# Recognition of YxiS by an antibody Fv

YxiS is a protein from Bacillales, and the sequence used here may represent one domain of it. Its site is largely helical, combining nonpolar side chains with acidic ones and an adjoining acidic loop.

Target sequence: MSRKDIEEQIIRDYERDEHMMILVFAQWCVNHDLDPHEVYLRAYPQQAANPALQQAITLTVSKDESDEILDDTLLGVLSLFGNEELAFVVTEEMQNRKKN

Starting Fv: VH: QVQLVQSGAEVKKPGASVKVSCKASGYTSTLQIINWVRQATGQGLEWMGWILLRADYTGYAQKFQGRVTMTRNTSISTAYMELSSLRSEDTAVYYCARVNLSGVGLALAYWGQGTTVTVSS VL: QSVLTQPPSVSAAPGQKVTISCSGSSSNIGIFDVSWYQQLPGTAPKLLIYDNNKRPSGIPDRFSGSKSGTSATLGITGLQTGDEADYYCGTPDSSTREISVFGGGTKLTVL

Co-folded model of the target and the binder:
């Protein structure tokens, strides 16, 4: 197995592991009346489609059916997976909510 | 109240597999993340991985990658952990534990009663 | 051995105070909140402290927690014989993407 094959396997493993993070993010958006696709696109404007996000959106439920997802819990999950771009965008949304 | 109820004790020979179940009851959240943690006799806690109860999303500790498979049956709110190629070192109590994203962040808020797995020749 | 370092044992008399330390790194305690678990003999672990210093409902205020830098501390005052247990710290670890890494555990003996 070449060095490049090992690196590609590590990358595929990371991508597979991120599905939980993306679902937590998507449900948090739904719970706050945000469109997960629009928020995600602010963090990654060059990614017009993300299959993991589309799958995650189909797994969300209405905010009336969901438990609360705390802001700090979402930030912890994003940090666990090293997603700083999305963490920055959701922090802006959290700060906008506090202006009220 | 949330409860996690696990299947009964198992005795296995080396090289076999074991499948432990964990049934969640009480209120159901969208994002039930079931974790598996084991503890050999007189030893500490060792995290094995997680599964999302509503989908086949999983994450495994590197130590168990290739030997552990976590599955679920959402209609009965049950998660499963299967450990293959058992060795005597796998003798332990296996716990399921649940993250509660709404109350305590990523801490393991609820624990099953444990399932003793004994691997002996 | 364990990712987080705890003393293997501590002891004190009934009514006294004890502290249990937990030492980690920048990839875990340095950026994530710490939880503590109590495991009474023959039972499953129970969440005792979350978010560094918060108690779940039903946990008396003689149990306390704190965090500084890459270390955390569990404090127990007014020790009772029923507090004899193993105590574990736990926290996420970003370097391994593990939801929980644990300390090796601390056996508390009440003499």
């Amino acid at each position: 197995m070449s060095r490049k094959d090992i690196e590609e396997q590590i990358i595929r493993d990371y991508e597979r592991d991120e599905h939980m993070m993306i679902l937590v993010f998507a449900q948090w958006c739904v719970n706050h009346d945000l469109d997960p696709h629009e928020v995600y696109l602010r963090a990654y404007p060059q990614q017009a489609a993300n299959p993991a996000l589309q799958q995650a959106i189909t797994l969300t439920v209405s905010k009336d059916e969901s438990d609360e997802i705390l802001d700090d819990t979402l930030l912890g999950v994003l940090s666990l997976f090293g997603n700083e771009e999305l963490a920055f965008v959701v922090t802006e949304e959290m700060q906008n909510r506090k202006k009220n | 109240q949330v409860q996690l109820v696990q299947s009964g004790a198992e005795v296995k020979k080396p090289g076999a597999s074991v499948k432990v179940s964990c049934k969640a009851s009480g209120y159901t959240s969208t994002l039930q993340i079931i974790n598996w943690v084991r503890q050999a006799t007189g030893q500490g806690l060792e995290w094995m991985g997680w599964i999302l109860l509503r989908a086949d999303y999983t994450g495994y500790a590197q130590k168990f990658q290739g030997r552990v498979t976590m599955t679920r049956n959402t209609s009965i709110s049950t998660a499963y952990m299967e450990l293959s190629s058992l060795r005597s070192e796998d003798t332990a109590v296996y716990y399921c534990a649940r993250v509660n994203l709404s109350g305590v962040g990523l801490a393991l808020a609820y624990w099953g009663q444990g399932t003793t797995v004994t691997v002996s020749s | 051995q364990s990712v987080l370092t705890q003393p293997p044992s501590v002891s004190a008399a009934p009514g006294q105070k004890v502290t249990i330390s937990c030492s980690g790194s920048s990839s875990n305690i340095g950026i994530f909140d710490v939880s503590w678990y109590q495991q009474l003999p023959g039972t499953a672990p129970k969440l005792l402290i979350y978010d560094n210093n918060k108690r779940p409902s039903g946990i008396p205020d003689r149990f306390s927690g704190s965090k500084s830098g890459t270390s955390a501390t569990l404090g127990i005052t007014g020790l009772q014989t029923g507090d004899e247990a193993d105590y574990y710290c736990g926290t996420p670890d970003s370097s391994t993407r593990e939801i929980s890494v644990f300390g090796g555990g601390t056996k508390l003996t009440v003499l």

Numbering runs sequentially along each chain. Antibody residues are labelled heavy or light, and unlabelled residues belong to YxiS. All structures and binding effects described here are computed by a predictive model, not measured.

Initially, the first two heavy-chain binding loops cover the helix bearing Met20 and Leu23 and reach Asp67 in the acidic loop. The third lies against Glu68, Thr73 and Val77, while the light chain meets Glu18, Leu80 and Phe81. Each variant is compared with the parent sequence, the best design up to that point.

## 1. Heavy L106I / light S94R

Heavy Leu106 rests against Val77, and light Ser94 grazes Ser79 and Leu80. The variant is predicted to bind more weakly and is set aside. Light Arg94 hydrogen-bonds to Ser79, but heavy Ile106 scarcely reaches Val77, and light Arg97 loses its hydrogen bond to the Phe81 backbone. The new bonding may not repay these losses.

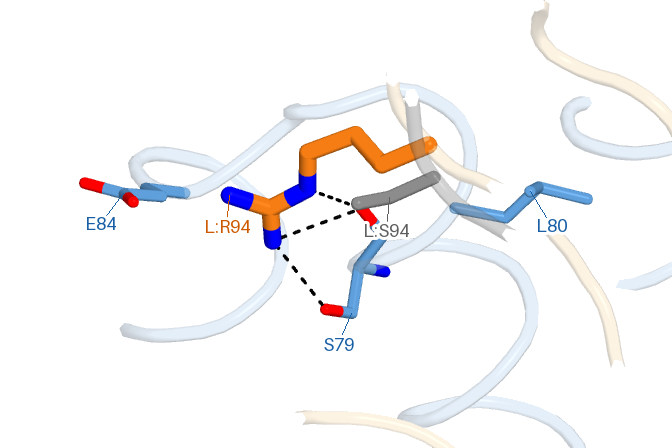
Light S94R beside Ser79, Leu80 and Glu84, with the old side chain gray, the new one orange and target residues blue. The close-ups each come from a single predicted structure, whose polar contacts are dashed; some don't hold up in repeat predictions, and the text doesn't count them.

## 2. Heavy L31N/Y57F

Heavy Leu31 sits against Leu23, Val24 and Gln27. Heavy Tyr57 covers His19, Gln55 and Leu59 and hydrogen-bonds to Gln55. A weaker binder is expected, so the parent sequence stays. Heavy Phe57 keeps the ring contacts without the bond, whereas heavy Asn31 only skims the surface. Lost nonpolar packing is a plausible cause, although light Arg97 also loses its bond to Phe81.

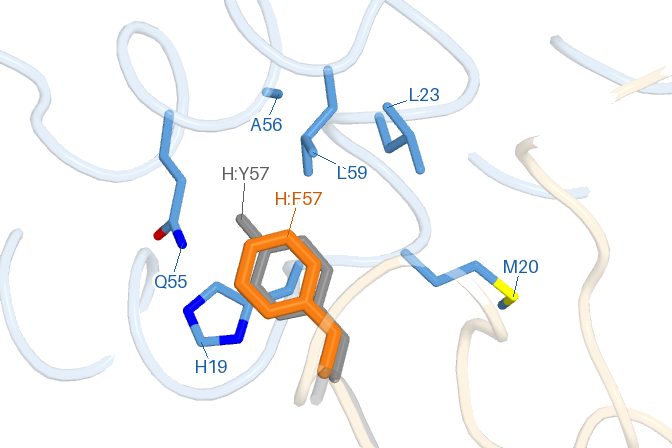
Heavy Y57F among His19, Leu23, Gln55 and Leu59.

## 3. Heavy S29K/T30L

Heavy Ser29 contacts Asp67, and heavy Thr30 contacts Val61. Predicted binding is about the same, and neither replacement is kept. Both new side chains merely brush Glu65. Heavy Leu31 leaves Val24, while heavy Tyr57 gains Leu23 and gives up its hydrogen bond to Gln55, suggesting that this bond is dispensable.

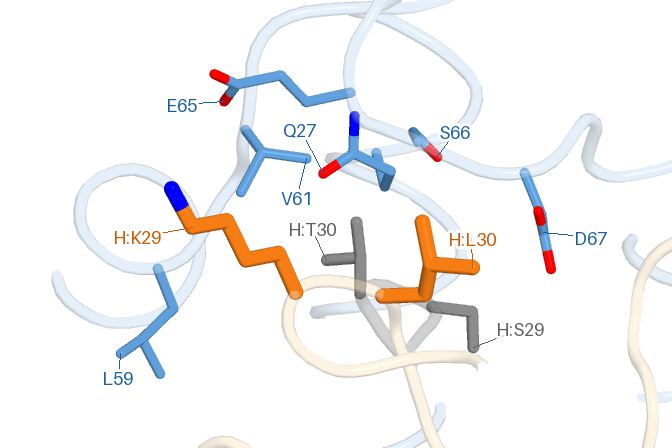
Heavy S29K/T30L near Val61, Glu65 and Asp67.

## 4. Light I99F

Light Ile99 lies against Met20. With phenylalanine here, the Fv is expected to bind much as before, and the parent sequence stands. The ring spans Met20 and Leu80, and heavy Tyr57 and heavy Leu106 pick up Met20 and Gly76, respectively. The extra contact apparently adds little.

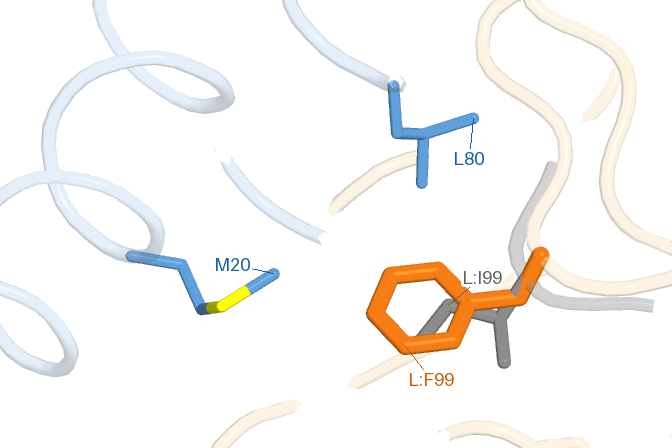
Light I99F with Met20 and Leu80.

## 5. Heavy W50L

Heavy Trp50 presses against Met20. Replacing it gives a variant predicted to bind more weakly, so tryptophan stays. Heavy Leu50 still touches Met20, but the bond from light Arg97 to the Phe81 backbone disappears. The broad indole ring probably suits methionine better and may also support the neighbouring light-chain loop.

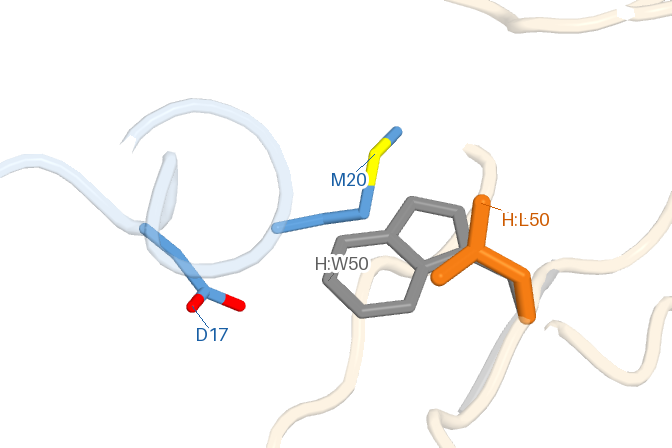
Heavy W50L beside Asp17 and Met20.

## 6. Heavy R54M / light R97W

Heavy Arg54 just reaches Val61. Light Arg97 forms a salt bridge with Glu18, leans on Phe81 and bonds to its backbone. Little change in binding is predicted, and the pair is not adopted. Heavy Met54 now contacts Leu23 and Leu59, and light Trp97 lies against Tyr14 and Phe81. New nonpolar packing may offset the lost polar interactions.

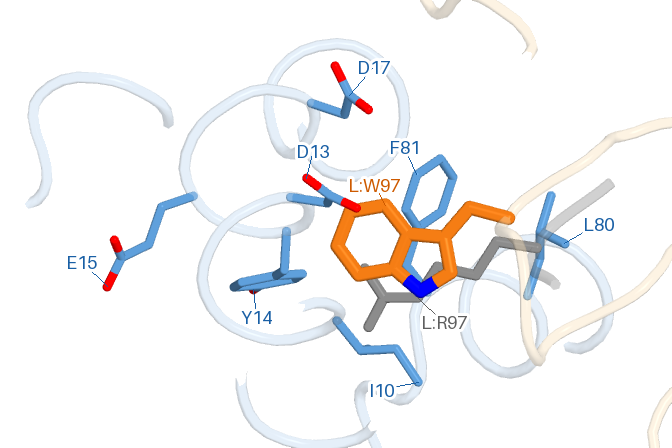
Light R97W near Tyr14, Asp17, Leu80 and Phe81.

## 7. Heavy V99I/G103E

Heavy Val99 has no persistent contact with YxiS, and heavy Gly103 grazes Leu70. This variant is predicted to bind more tightly and becomes the parent sequence. The contacts do not explain why: heavy Ile99 remains off the target, and heavy Glu103 still only grazes Leu70. Either replacement might steady the third heavy loop, by improving internal packing or removing a flexible glycine.

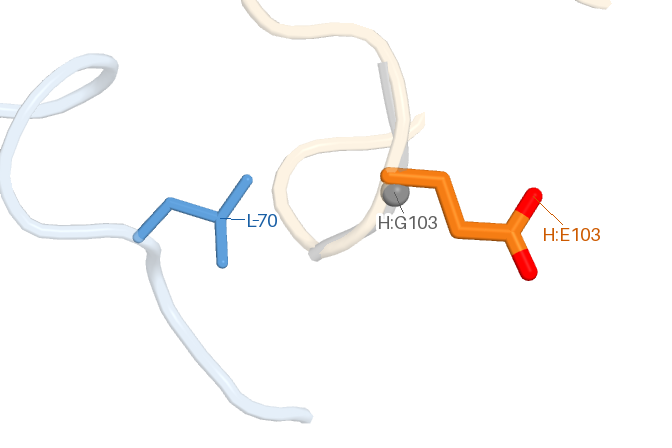
Heavy G103E beside Leu70.

## 8. Heavy S29K/L106I

Heavy Ser29 now both touches and hydrogen-bonds to Asp67, while heavy Leu106 rests on Val77. The combination is expected to be a weaker binder and is dropped. Heavy Lys29 runs along Glu65 to Asp67 and bonds to the Asp64 backbone. However, heavy Ile106 makes scant contact, heavy Thr30 leaves Val61, and light Arg97 loses its polar links to Glu18 and Phe81. Heavy L106I is shared with variant 1, suggesting that branching near the backbone fits poorly here, though it is not tested alone.

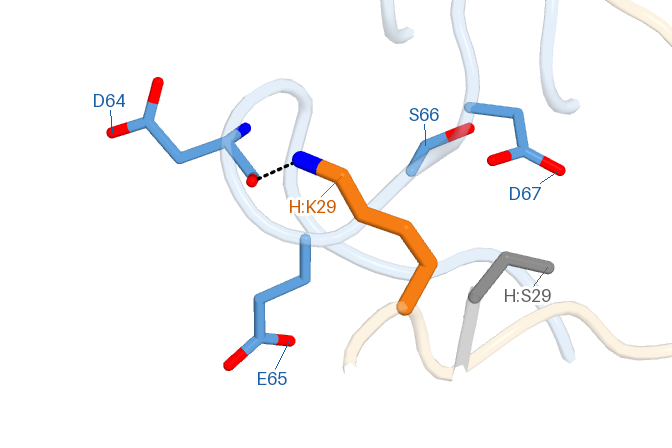
Heavy S29K along Asp64 to Asp67, with the old binder laid onto the new pose.

## 9. Light I99F

In the current parent sequence, light Ile99 only brushes Met20 and Leu80. The replacement leaves predicted binding essentially unchanged and is not retained. Light Phe99 reaches Met20, Leu80 and Phe81, but packing is lost between heavy Ser29 and Asp67 and between heavy Leu106 and Val77. The gains and losses may cancel.

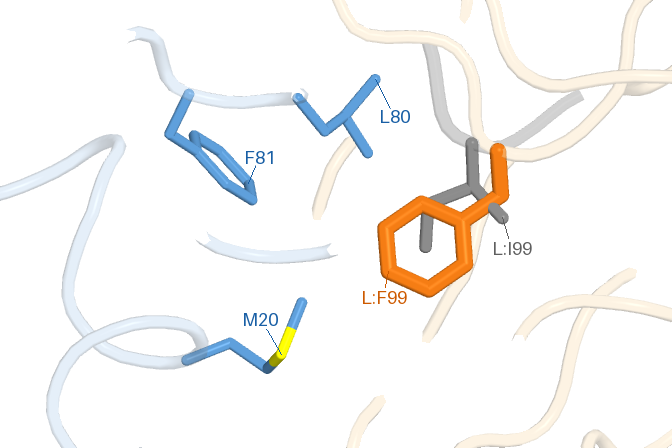
Light I99F among Met20, Leu80 and Phe81.

## 10. Heavy Y57L/T58S

Heavy Tyr57 spans His19, Leu23, Gln55 and Leu59, bonding to Gln55, and heavy Thr58 skims Arg16 and Asp17. The resulting Fv is predicted to bind more weakly, leaving the parent sequence in place. Heavy Leu57 retains only His19, heavy Ser58 grazes Arg16, and light Arg97 loses its salt bridge. Leucine probably cannot bridge the two helices as an aromatic ring does.

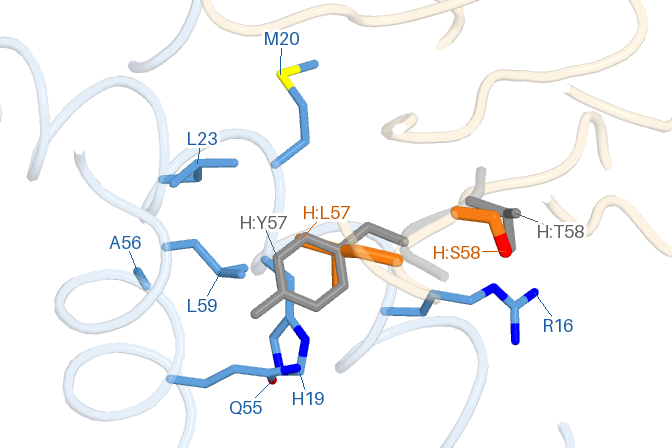
Heavy Y57L/T58S with Arg16, His19, Leu23, Gln55 and Leu59.

## 11. Heavy Y27L / light I99A

Heavy Tyr27 hydrogen-bonds to Asp67, and light Ile99 has faint contact with Met20 and Leu80. A binder of similar strength is expected, and the parent sequence is unchanged. Heavy Leu27 makes no lasting contact, and light Ala99 just reaches Leu80. Heavy Trp50 gains Leu80 and Phe81 and heavy Leu52 gains Met20, which may compensate.

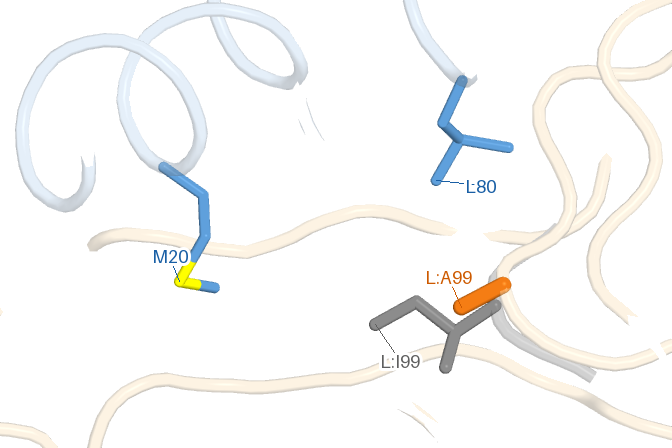
Light I99A near Met20 and Leu80.

## 12. Heavy S29P

Heavy Ser29 lies against Asp67 and hydrogen-bonds to it. The proline variant is expected to be a stronger binder and is carried forward. Heavy Pro29 lacks the bond and only brushes Asp67, so direct contact does not account for the gain. Proline restricts the backbone and may hold this loop in a favourable shape.

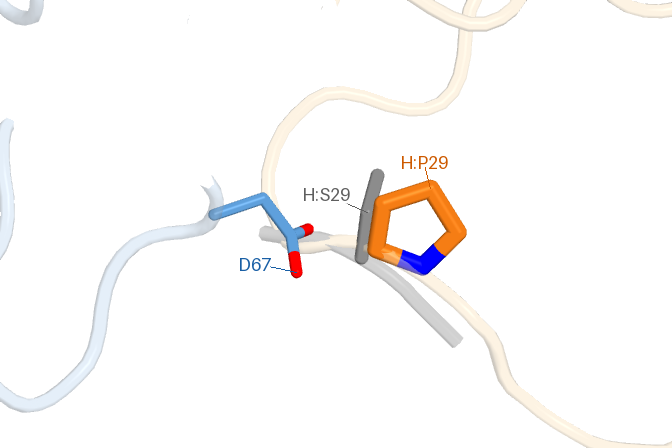
Heavy S29P beside Asp67.

## 13. Heavy S102N / light I99F

Heavy Ser102 touches Glu68 and bonds to its backbone, while light Ile99 grazes Met20 and Leu80. Predicted binding hardly moves, and neither replacement is taken up. Heavy Asn102 keeps the contact without the bond, light Phe99 settles against Met20 and Leu80, and light Arg97 gains a salt bridge to Asp17. Heavy-chain packing is both gained and lost, perhaps evening the balance.

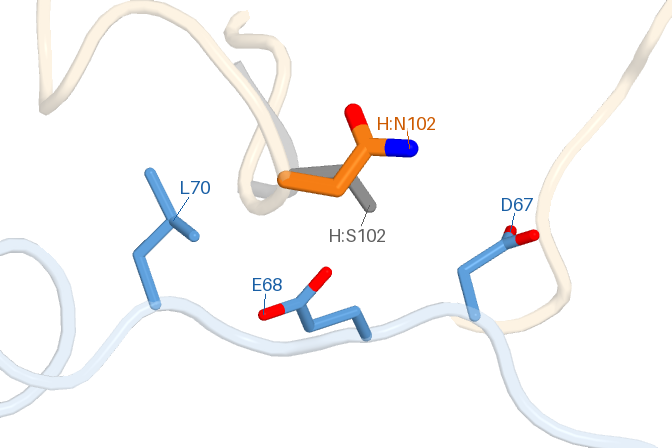
Heavy S102N with Asp67, Glu68 and Leu70.

## 14. Heavy Y27D / light F32Y

Heavy Tyr27 contacts and hydrogen-bonds to Asp67, and light Phe32 rests on Ser79 and Leu80. The variant is predicted to bind far more weakly and is discarded. Light Tyr32 keeps its packing and adds bonds to the backbone of both residues, but heavy Asp27 puts a negative charge close to Asp67. Heavy Leu101 and heavy Ser102 also lose their bonds to the acidic loop's backbone. Repulsion is the likeliest cause, since neutral leucine is tolerated in variant 11, although a cost from light Tyr32 cannot be excluded.

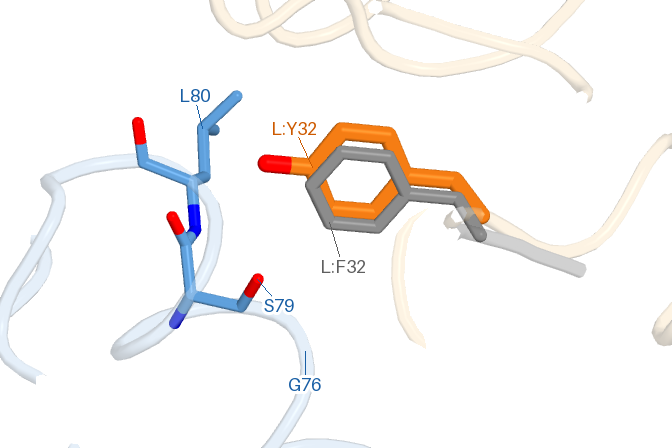
Light F32Y beside Gly76, Ser79 and Leu80.

## 15. Heavy V104Y / light S100A

Neither heavy Val104 nor light Ser100 is in sustained contact with YxiS. With both replaced, the Fv is predicted to bind more tightly, and the pair is kept. The new residues also stay clear of the target, while heavy Leu52 gains Leu23 and heavy Leu101 loses a hydrogen bond to Thr73. These shifts offer no clear explanation, and the effect is presumably indirect.

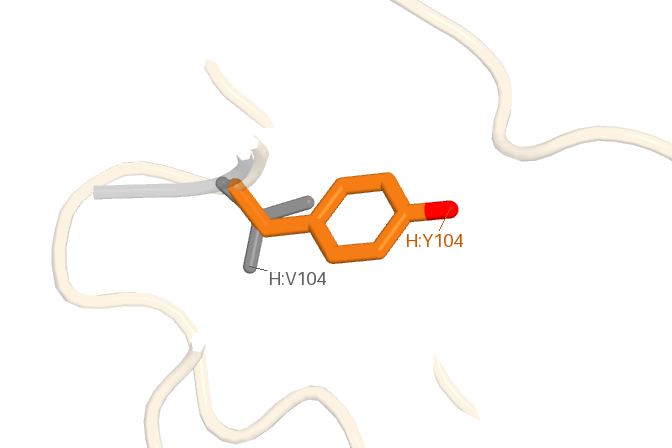
Heavy V104Y, with no target residue close enough to be drawn.

## The resulting design

Variant 15 is the best overall. It carries heavy S29P/V99I/G103E/V104Y and light S100A, has a confidently modelled interface, and is predicted to bind far more tightly than the starting Fv.

Final Fv: VH: QVQLVQSGAEVKKPGASVKVSCKASGYTPTLQIINWVRQATGQGLEWMGWILLRADYTGYAQKFQGRVTMTRNTSISTAYMELSSLRSEDTAVYYCARINLSEYGLALAYWGQGTTVTVSS VL: QSVLTQPPSVSAAPGQKVTISCSGSSSNIGIFDVSWYQQLPGTAPKLLIYDNNKRPSGIPDRFSGSKSGTSATLGITGLQTGDEADYYCGTPDSSTREIAVFGGGTKLTVL

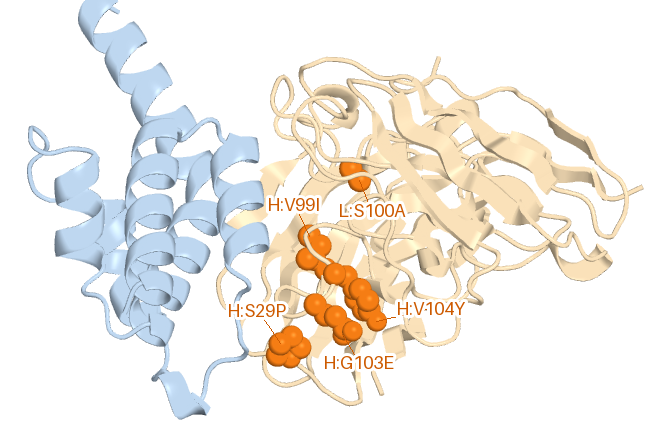
The final complex, with YxiS pale blue, the Fv pale orange and side chains that differ from the start as orange spheres.

## What YxiS wants from a binder

On the helices, the predictions favour large nonpolar side chains: heavy Trp50 on Met20, heavy Leu31 on Leu23 and Val24, and an aromatic ring at heavy position 57 spanning His19 and Leu59. Heavy Ile33, heavy Leu52, heavy Leu106 and light Phe32 extend this cover. Light Arg97 links Glu18 and Phe81, and several variants with weaker predicted binding disturb it, although tryptophan is tolerated there alongside heavy R54M.

The acidic loop is held by neutral hydrogen-bonding groups from heavy Tyr27, heavy Thr30, heavy Ser102 and the backbone of heavy Leu101. Proline is favoured at heavy position 29. Like the other retained replacements, it adds no new direct contact, which suggests that loop shape matters.

The predictions argue against shrinking the main nonpolar contacts and, on evidence from paired replacements, against isoleucine at heavy position 106 and especially a negative charge beside Asp67. Extra bulk at light position 99 brings no predicted benefit.